The target is leucyl/phenylalanyl-tRNA--protein transferase from Spirochaetales.

Target sequence: MENDVIDPGRILPFRSPVDEHGGIVGISDDISMQRLYSAYMQGVFPWFDEDDGEPVVWYCPPVRFCMDSRDFHVPKSLRRFLKKTPFTYTMDNDFAAVIDGCRRMGRKGQDGTWIGDKMVRAYCRFHELGFAHSVEAWHDGKLAGGFYGVLIGSVFCGESMFTVESGSSKSAFALFADAFFASGGKLIDSQVYTDNIARYGAKEIIRDEFLFMERACLAVPLFADIRQEFSRVCGGVRP

Starting minibinder, the first template: SMQEARVAYAKKVNLEKLEKIAESDTVYNLLKEFYEISKKQAELNKDNPIRYREYKAAKDMYEELIEKIEKIREERRQ

Structure prediction before any mutation:
């Protein structure tokens, strides 16, 4: 019960990375809110294939995939798509549905095969505390795609995305990133390489440089309300 | 506050790690950009004491990191 409280002055430590195993920095029985907050303050994230209640594994990879505001761009084809988008977009409308969508579509071959019940409960709670956020793409009242991640300071760490209808999560991400950087966001972290983020200008950075920059960005708030800015950006594309 | 705790943590750890990243132009150039942005935001928020203090603290942190990197680089050239 009290495990859901975050003491911001209490940063739980992780071990030095083991690069032979992708930068493993810890193992635990739980995903407490204090541990999850501490992880994101240190560029650490949980990733494990949940079976039989096995322990949580924590990672800080030797190479990070990320972008800053100078890197970010929207491909021409996606800009054209957005002019006639069939989707409507929201932020934080149904976080549970988004993370569950990532889990379900992962079992159908998309990214997110690692998302289990512990992960869903932990990130839903992190969302209730104001750290995790979802972005939804809707078509005729149905969830067509989306993604979620963690926003602390001026850093957004993308966790997972799913697509039911082509272009849904891709266009949602483009609109979100536009709003995030316009709000004073400085860094979007995708942890590891993915083609899904590379198209927007993300690049590989070695861990020590990434962690230095991330810590600097965690200390600076956004200068605008991200939800308000997202609504403004989405109002410019339809319907 | 959470914001104050994040500033304290970020400053402490980055000062400890400064020697390892002093030669990174990626880090150096981004710090200079973040400094200019934070400086501008502090000016824009002069009438909001909380926002002003937050951006001033960030600006001061970036400035200190930049100055120490420049000093390390100069010492290594000799």
């Amino acid at each position: 019960m009290e495990n859901d409280v975050i003491d911001p002055g209490r940063i739980l430590p992780f071990r030095s990375p083991v690069d032979e195993h992708g930068g493993i920095v810890g193992i635990s029985d739980d995903i407490s809110m204090q541990r999850l907050y501490s992880a994101y303050m240190q560029g650490v994230f949980p990733w494990f294939d949940e079976d039989d209640g096995e322990p949580v594994v924590w990672y800080c990879p030797p190479v990070r995939f990320c972008m800053d505001s100078r890197d970010f761009h929207v491909p021409k084809s996606l800009r054209r798509f957005l002019k006639k988008t069939p989707f409507t977009y929201t932020m934080d409308n149904d976080f549970a549905a988004v993370i569950d969508g990532c889990r379900r579509m992962g079992r159908k071959g998309q990214d997110g095969t690692w998302i289990g019940d512990k992960m869903v409960r932990a990130y839903c709670r992190f969302h209730e505390l104001g750290f995790a956020h979802s972005v939804e793409a809707w078509h005729d009242g149905k969830l067509a795609g989306g993604f979620y991640g963690v926003l602390i300071g001026s850093v957004f760490c993308g966790e997972s995305m799913f697509t039911v209808e082509s272009g849904s999560s891709k266009s949602a991400f483009a609109l979100f990133a536009d709003a995030f950087f316009a709000s004073g966001g400085k860094l979007i972290d995708s942890q590891v390489y993915t083609d899904n983020i590379a198209r927007y200008g993300a690049k590989e950075i070695i861990r020590d440089e990434f962690l230095f920059m991330e810590r600097a960005c965690l200390a600076v708030p956004l200068f605008a309300d991200i939800r308000q800015e997202f609504s403004r950006v989405c109002g410019g594309v339809r319907p | 506050s959470m914001q104050e705790a994040r500033v304290a943590y970020a400053k402490k750890v980055n000062l400890e790690k400064l020697e390892k990243i002093a030669e990174s132009d990626t880090v150096y150039n981004l710090l200079k950009e973040f400094y200019e942005i934070s400086k501008k935001q502090a000016e824009l928020n002069k009438d909001n004491p909380i926002r002003y203090r937050e951006y001033k603290a960030a600006k001061d942190m970036y400035e200190e990191l930049i100055e120490k990197i420049e000093k390390i680089r100069e010492e290594r050239r000799q």

All structures and binding effects described here are computed predictions, not laboratory measurements.

Step 1. Is the predicted effect of L31A on affinity enhancing, neutral or detrimental?

Result: Strongly detrimental. In the template, Leu31 on the binder's second helix rests against target Phe212. With alanine, no reliable bound arrangement emerges, suggesting that a methyl group is too small to support this hydrophobic contact.

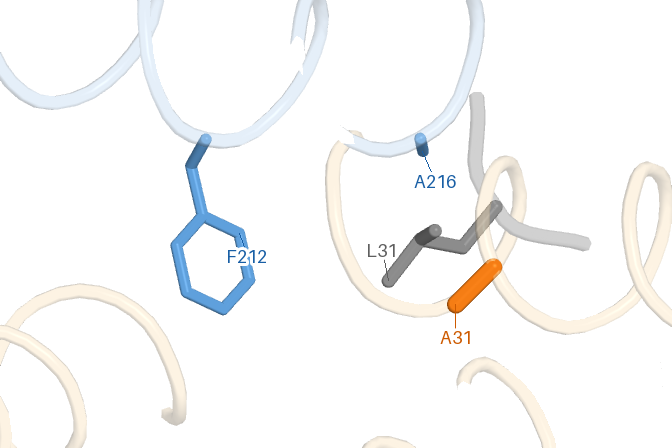
L31A beside target Phe212 and Ala216, with the old side chain gray, the new one orange and target residues blue. Only one of the repeated predictions is pictured each time, with dashes for its possible hydrogen bonds; the discussion ignores those that don't recur across predictions.

Step 2. Should the Y55F variant be considered a downgrade from the template?

Result: No, it is a large predicted upgrade and becomes the template. On the binder's third helix, Tyr55 touches target Phe223 and hydrogen-bonds to its backbone. Phenylalanine gives up that bond but lies against target Val220, Pro221 and Phe223. Without the hydroxyl, the ring apparently settles better along this nonpolar loop.

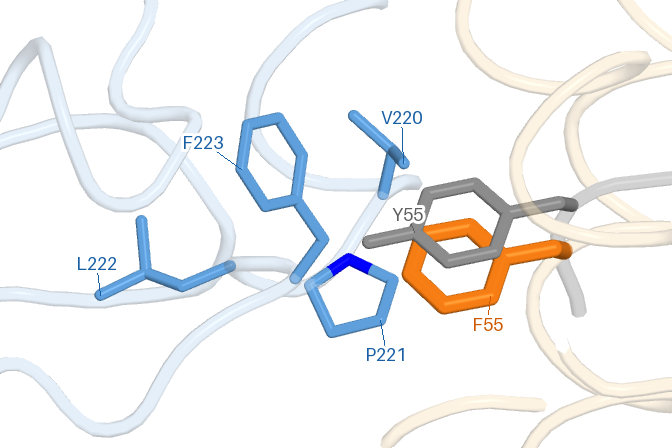
Y55F with target Val220, Pro221, Leu222 and Phe223.

Step 3. Is the N14W+L31V variant worse at binding than the template?

Result: Yes, it is predicted to be worse. Asn14, on the binder's first helix, hydrogen-bonds to target Arg215 and the backbone of Phe212, whereas tryptophan only leans on target Ala216. The shorter Val31 loses steady contact, and binder Leu18 also leaves target Phe212. Either mutation could be responsible.

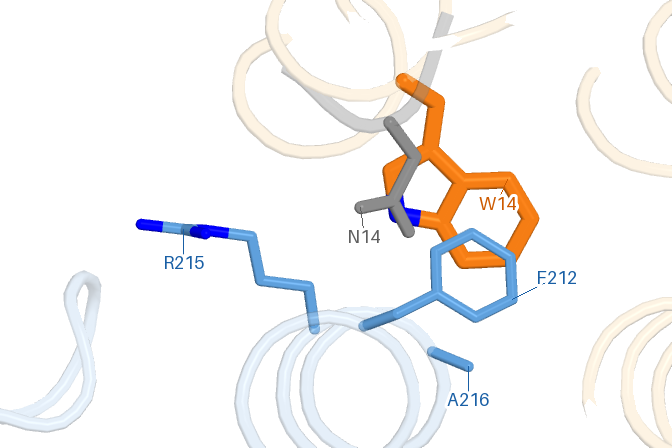
N14W with target Phe212, Arg215 and Ala216.

Step 4. What happens to binding in the A10L+E33Y variant?

Result: It is expected to rise, and both mutations join the template. On the binder's first helix, Ala10 reaches only target Arg215, while leucine extends to Leu218 and Ala219. On the second, Glu33 forms a salt bridge with target Arg70; tyrosine instead rests on that arginine and hydrogen-bonds to target Ser69. More buried surface may explain the gain, but neither mutation can be credited alone.

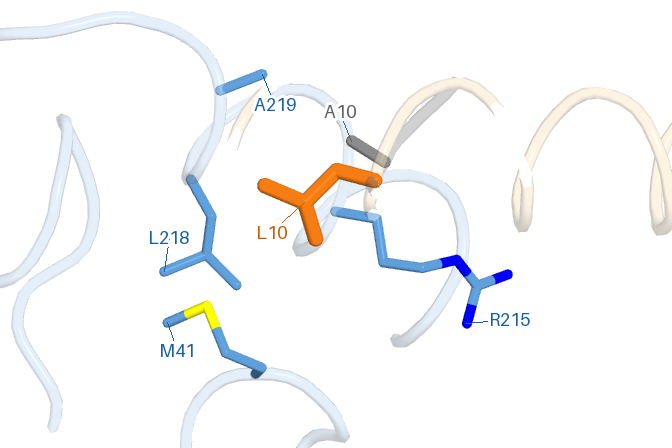
A10L with target Met41, Arg215, Leu218 and Ala219.

Step 5. Claim: the N14D variant binds better than the template. Agree or disagree?

Result: Disagree; modelled binding is far worse. The variant cannot be placed on the target with confidence. Aspartate matches binder Asn14 in size but lacks its amide hydrogen-bond donor, which the backbone carbonyl of target Phe212 probably needs.

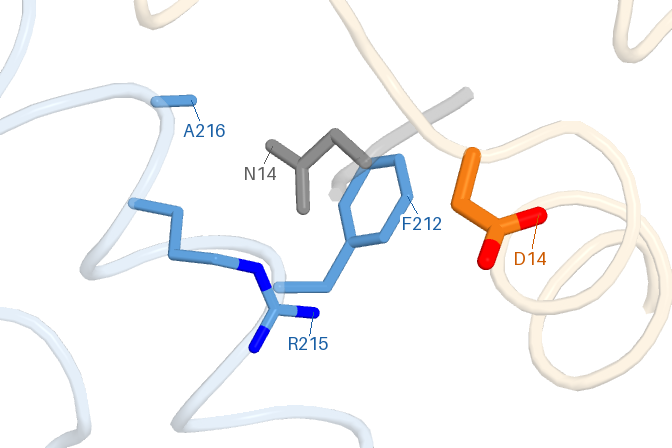
N14D laid onto the template's pose, with target Phe212, Arg215 and Ala216.

Step 6. True or false: N14S weakens binding to the target.

Result: True, predicted binding becomes much weaker. Binder Ser14 still touches target Phe212 and hydrogen-bonds to Arg215, but the bond to the Phe212 backbone is gone. Together with the tryptophan and aspartate variants, this points to asparagine having both the reach and the chemistry for that bond.

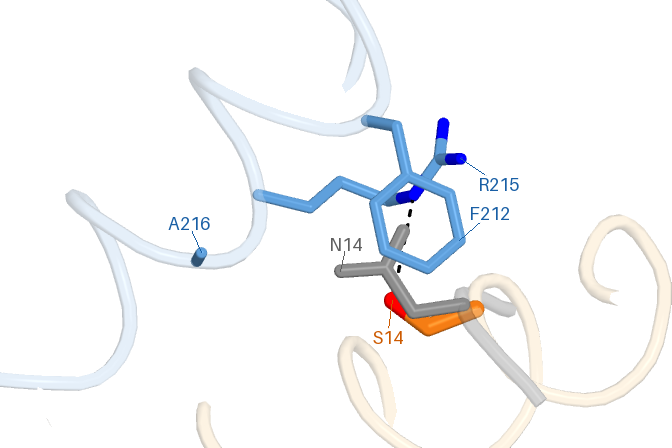
N14S with target Phe212, Arg215 and Ala216.

Step 7. How would you classify the effect of R6F on affinity: enhancing, neutral or detrimental?

Result: Highly detrimental in the prediction. Arg6, on the binder's first helix, lies against target Met41 and Ile152 and hydrogen-bonds to the backbone of Leu218. Phenylalanine yields no dependable complex, perhaps because its rigid ring can neither follow arginine's path nor donate that bond.

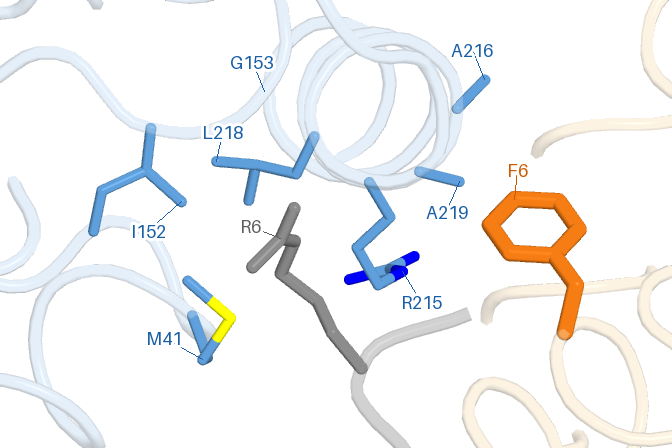
R6F laid onto the template's pose, with target Met41, Ile152, Gly153, Arg215, Ala216, Leu218 and Ala219.

Step 8. Does the F34A variant count as a downgrade from the template?

Result: No, it is computed to be a lateral move, and the template stays. Phe34, on the binder's second helix, touches target Lys186, Met213 and Cys217; alanine keeps only Lys186. The ring seems dispensable, possibly because new contacts, such as binder Ile37 with target Phe223, offset the losses.

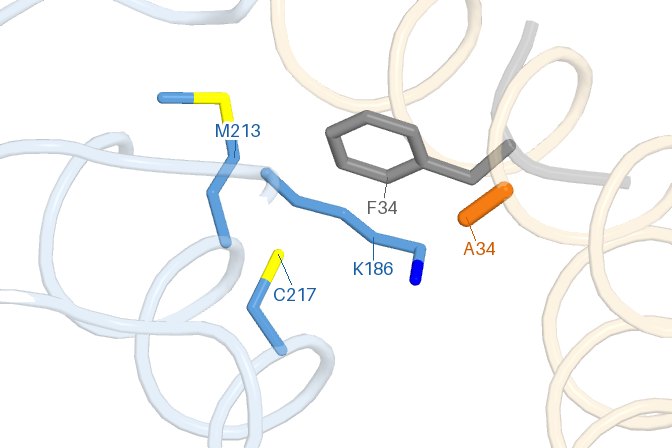
F34A with target Lys186, Met213 and Cys217.

Step 9. Does the L18W variant bind less well than the template?

Result: Yes, it is predicted to bind far less well. Leu18, on the binder's first helix, is among the side chains gathered around target Phe212. With tryptophan, the binder's placement becomes uncertain; the bulky indole may overcrowd this cluster.

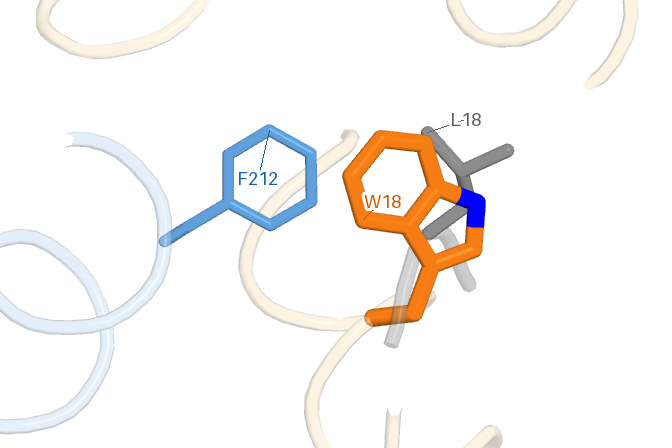
L18W laid onto the template's pose, with target Phe212.

Step 10. What does F34L do to binding?

Result: Modelled binding goes up, and this variant becomes the template. Binder Leu34 keeps target Lys186 and trades Met213 and Cys217 for Ala216. Binder Thr26 and Leu30 pick up target Met213 and Cys217, respectively. Since alanine only matches phenylalanine here, a medium aliphatic side chain may best balance filling space with letting its neighbours approach.

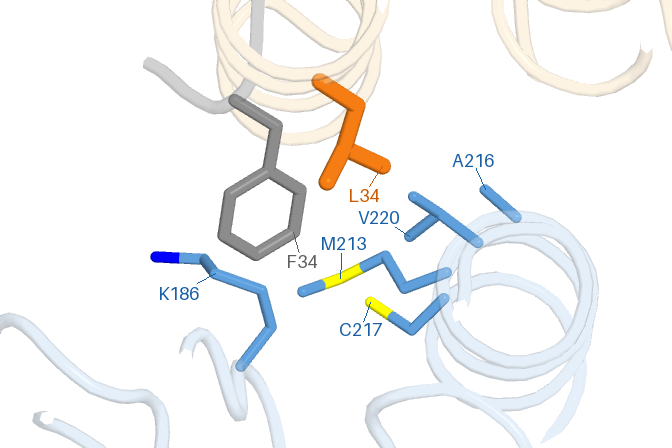
F34L with target Lys186, Met213, Ala216, Cys217 and Val220.

Step 11. Claim: V13T+R51D gives a better binder than the template. Agree or disagree?

Result: Disagree; expected binding is much poorer. On the binder's first helix, Thr13 touches target Arg215 as valine does. On the third, Arg51 hydrogen-bonds to the backbone of target Leu222, while the short, acidic Asp51 finds no lasting partner. Binder Asn14 also loses its bond to the backbone of target Phe212. These lost bonds plausibly matter, though the mutations' effects cannot be separated.

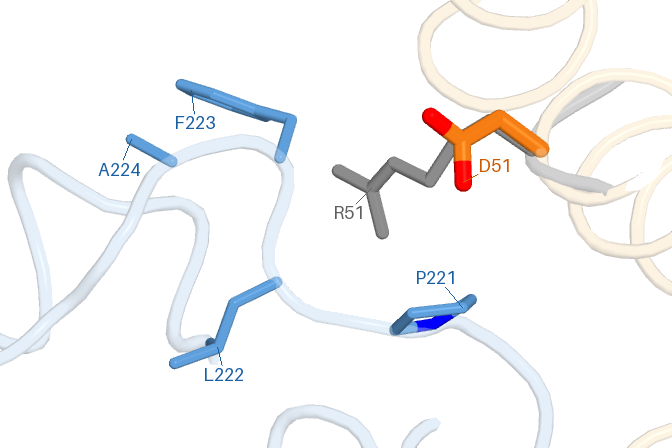
R51D with target Pro221, Leu222, Phe223 and Ala224.

Step 12. True or false: S24R makes the design a weaker binder.

Result: True, it is predicted to be weaker. Ser24, in the loop after the binder's first helix, hydrogen-bonds to target Glu209. Arginine makes this a salt bridge, while binder Thr26 loses target Met213. The contacts do not clearly explain the decline, although holding a long, flexible side chain in place can cost more than a salt bridge returns.

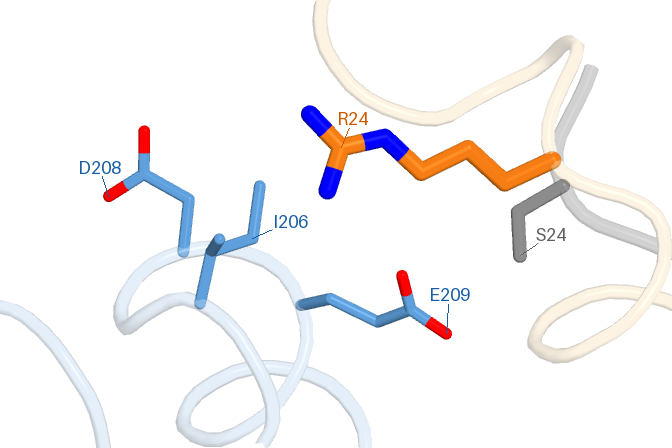
S24R with target Ile206, Asp208 and Glu209.

Step 13. Is A58M enhancing, neutral or detrimental for affinity?

Result: Its computed effect is severely detrimental. Ala58, on the binder's third helix, sits against target Val220. Methionine meets target Ala219 instead, while binder Phe55 loses Val220 and binder Met61 loses Ala219. The longer side chain probably wedges apart a closely fitting patch.

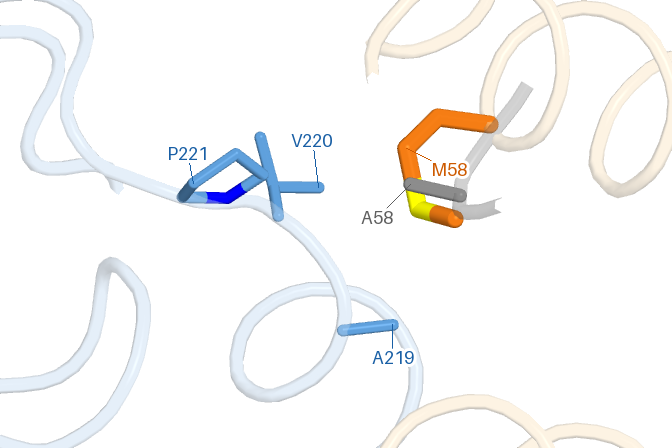
A58M with target Ala219, Val220 and Pro221.

Step 14. Should we regard the Q3N variant as a downgrade from the template?

Result: No, predicted binding is about equal, and the template is kept. Gln3, near the binder's N-terminus, hydrogen-bonds to the backbone of target Ala219, which the shorter asparagine only grazes. That bond seems to matter little, or new contacts such as binder Glu54 with target Pro221 compensate.

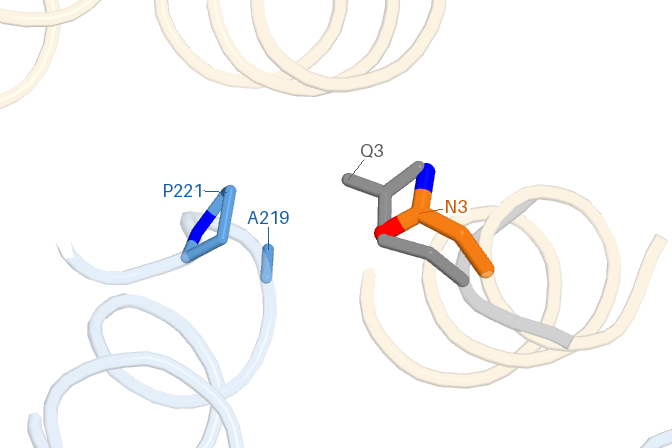
Q3N with target Ala219 and Pro221.

Step 15. Is the N14S+I21M variant a poorer binder than the template?

Result: Yes, far poorer in the prediction. In the template, Ile21 on the binder's first helix contacts target Glu209 and Phe212, and binder Asn14 holds target Phe212 and Arg215. In the variant, the binder shifts and neither new side chain stays in contact. N14S is very damaging alone and may suffice to explain this, leaving the effect of I21M unknown.

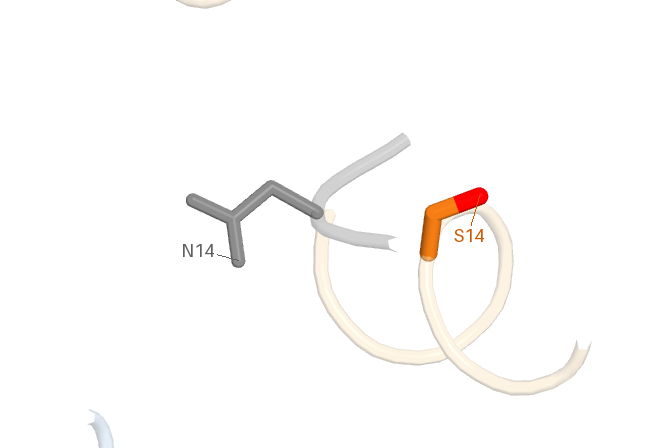
N14S, with the template laid onto the variant's pose.

The best design overall is the template from step 10. It carries A10L+E33Y+F34L+Y55F, has a confidently modelled interface and is predicted to bind far better than the start.

Final sequence: SMQEARVAYLKKVNLEKLEKIAESDTVYNLLKYLYEISKKQAELNKDNPIRYREFKAAKDMYEELIEKIEKIREERRQ

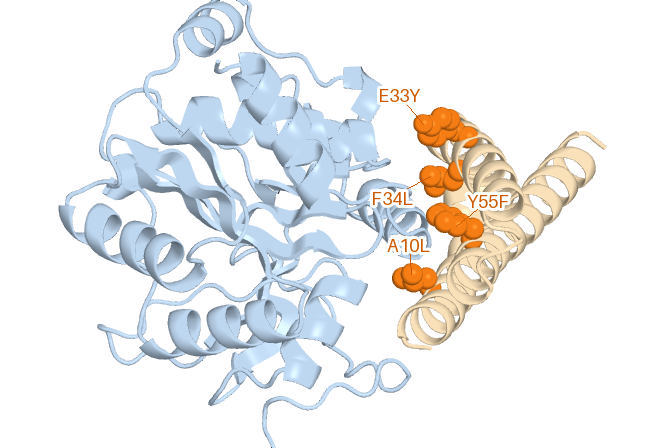
The whole final complex, with the target pale blue, the binder pale orange and side chains that differ from the start as orange spheres.

The predictions favor a binder that surrounds target Phe212 with aliphatic side chains, here Leu18, Ile21, Val27 and Leu31. They also favor hydrogen-bond donors that reach the target's backbone: binder Asn14 to Phe212, Arg6 to Leu218 and, less certainly, Arg51 to Leu222. Along the target loop from Val220 to Phe223, they prefer phenylalanine at binder position 55 and a small residue at 58. Leucine is the best of the residues tried at binder position 34, while Leu10 and Tyr33 are supported only as a pair.

On the binder, the predictions argue against replacing Asn14, putting a nonpolar ring at position 6, shrinking Leu31, adding bulk at 18 or 58, or exchanging Ser24 for arginine, even though it offers a salt bridge.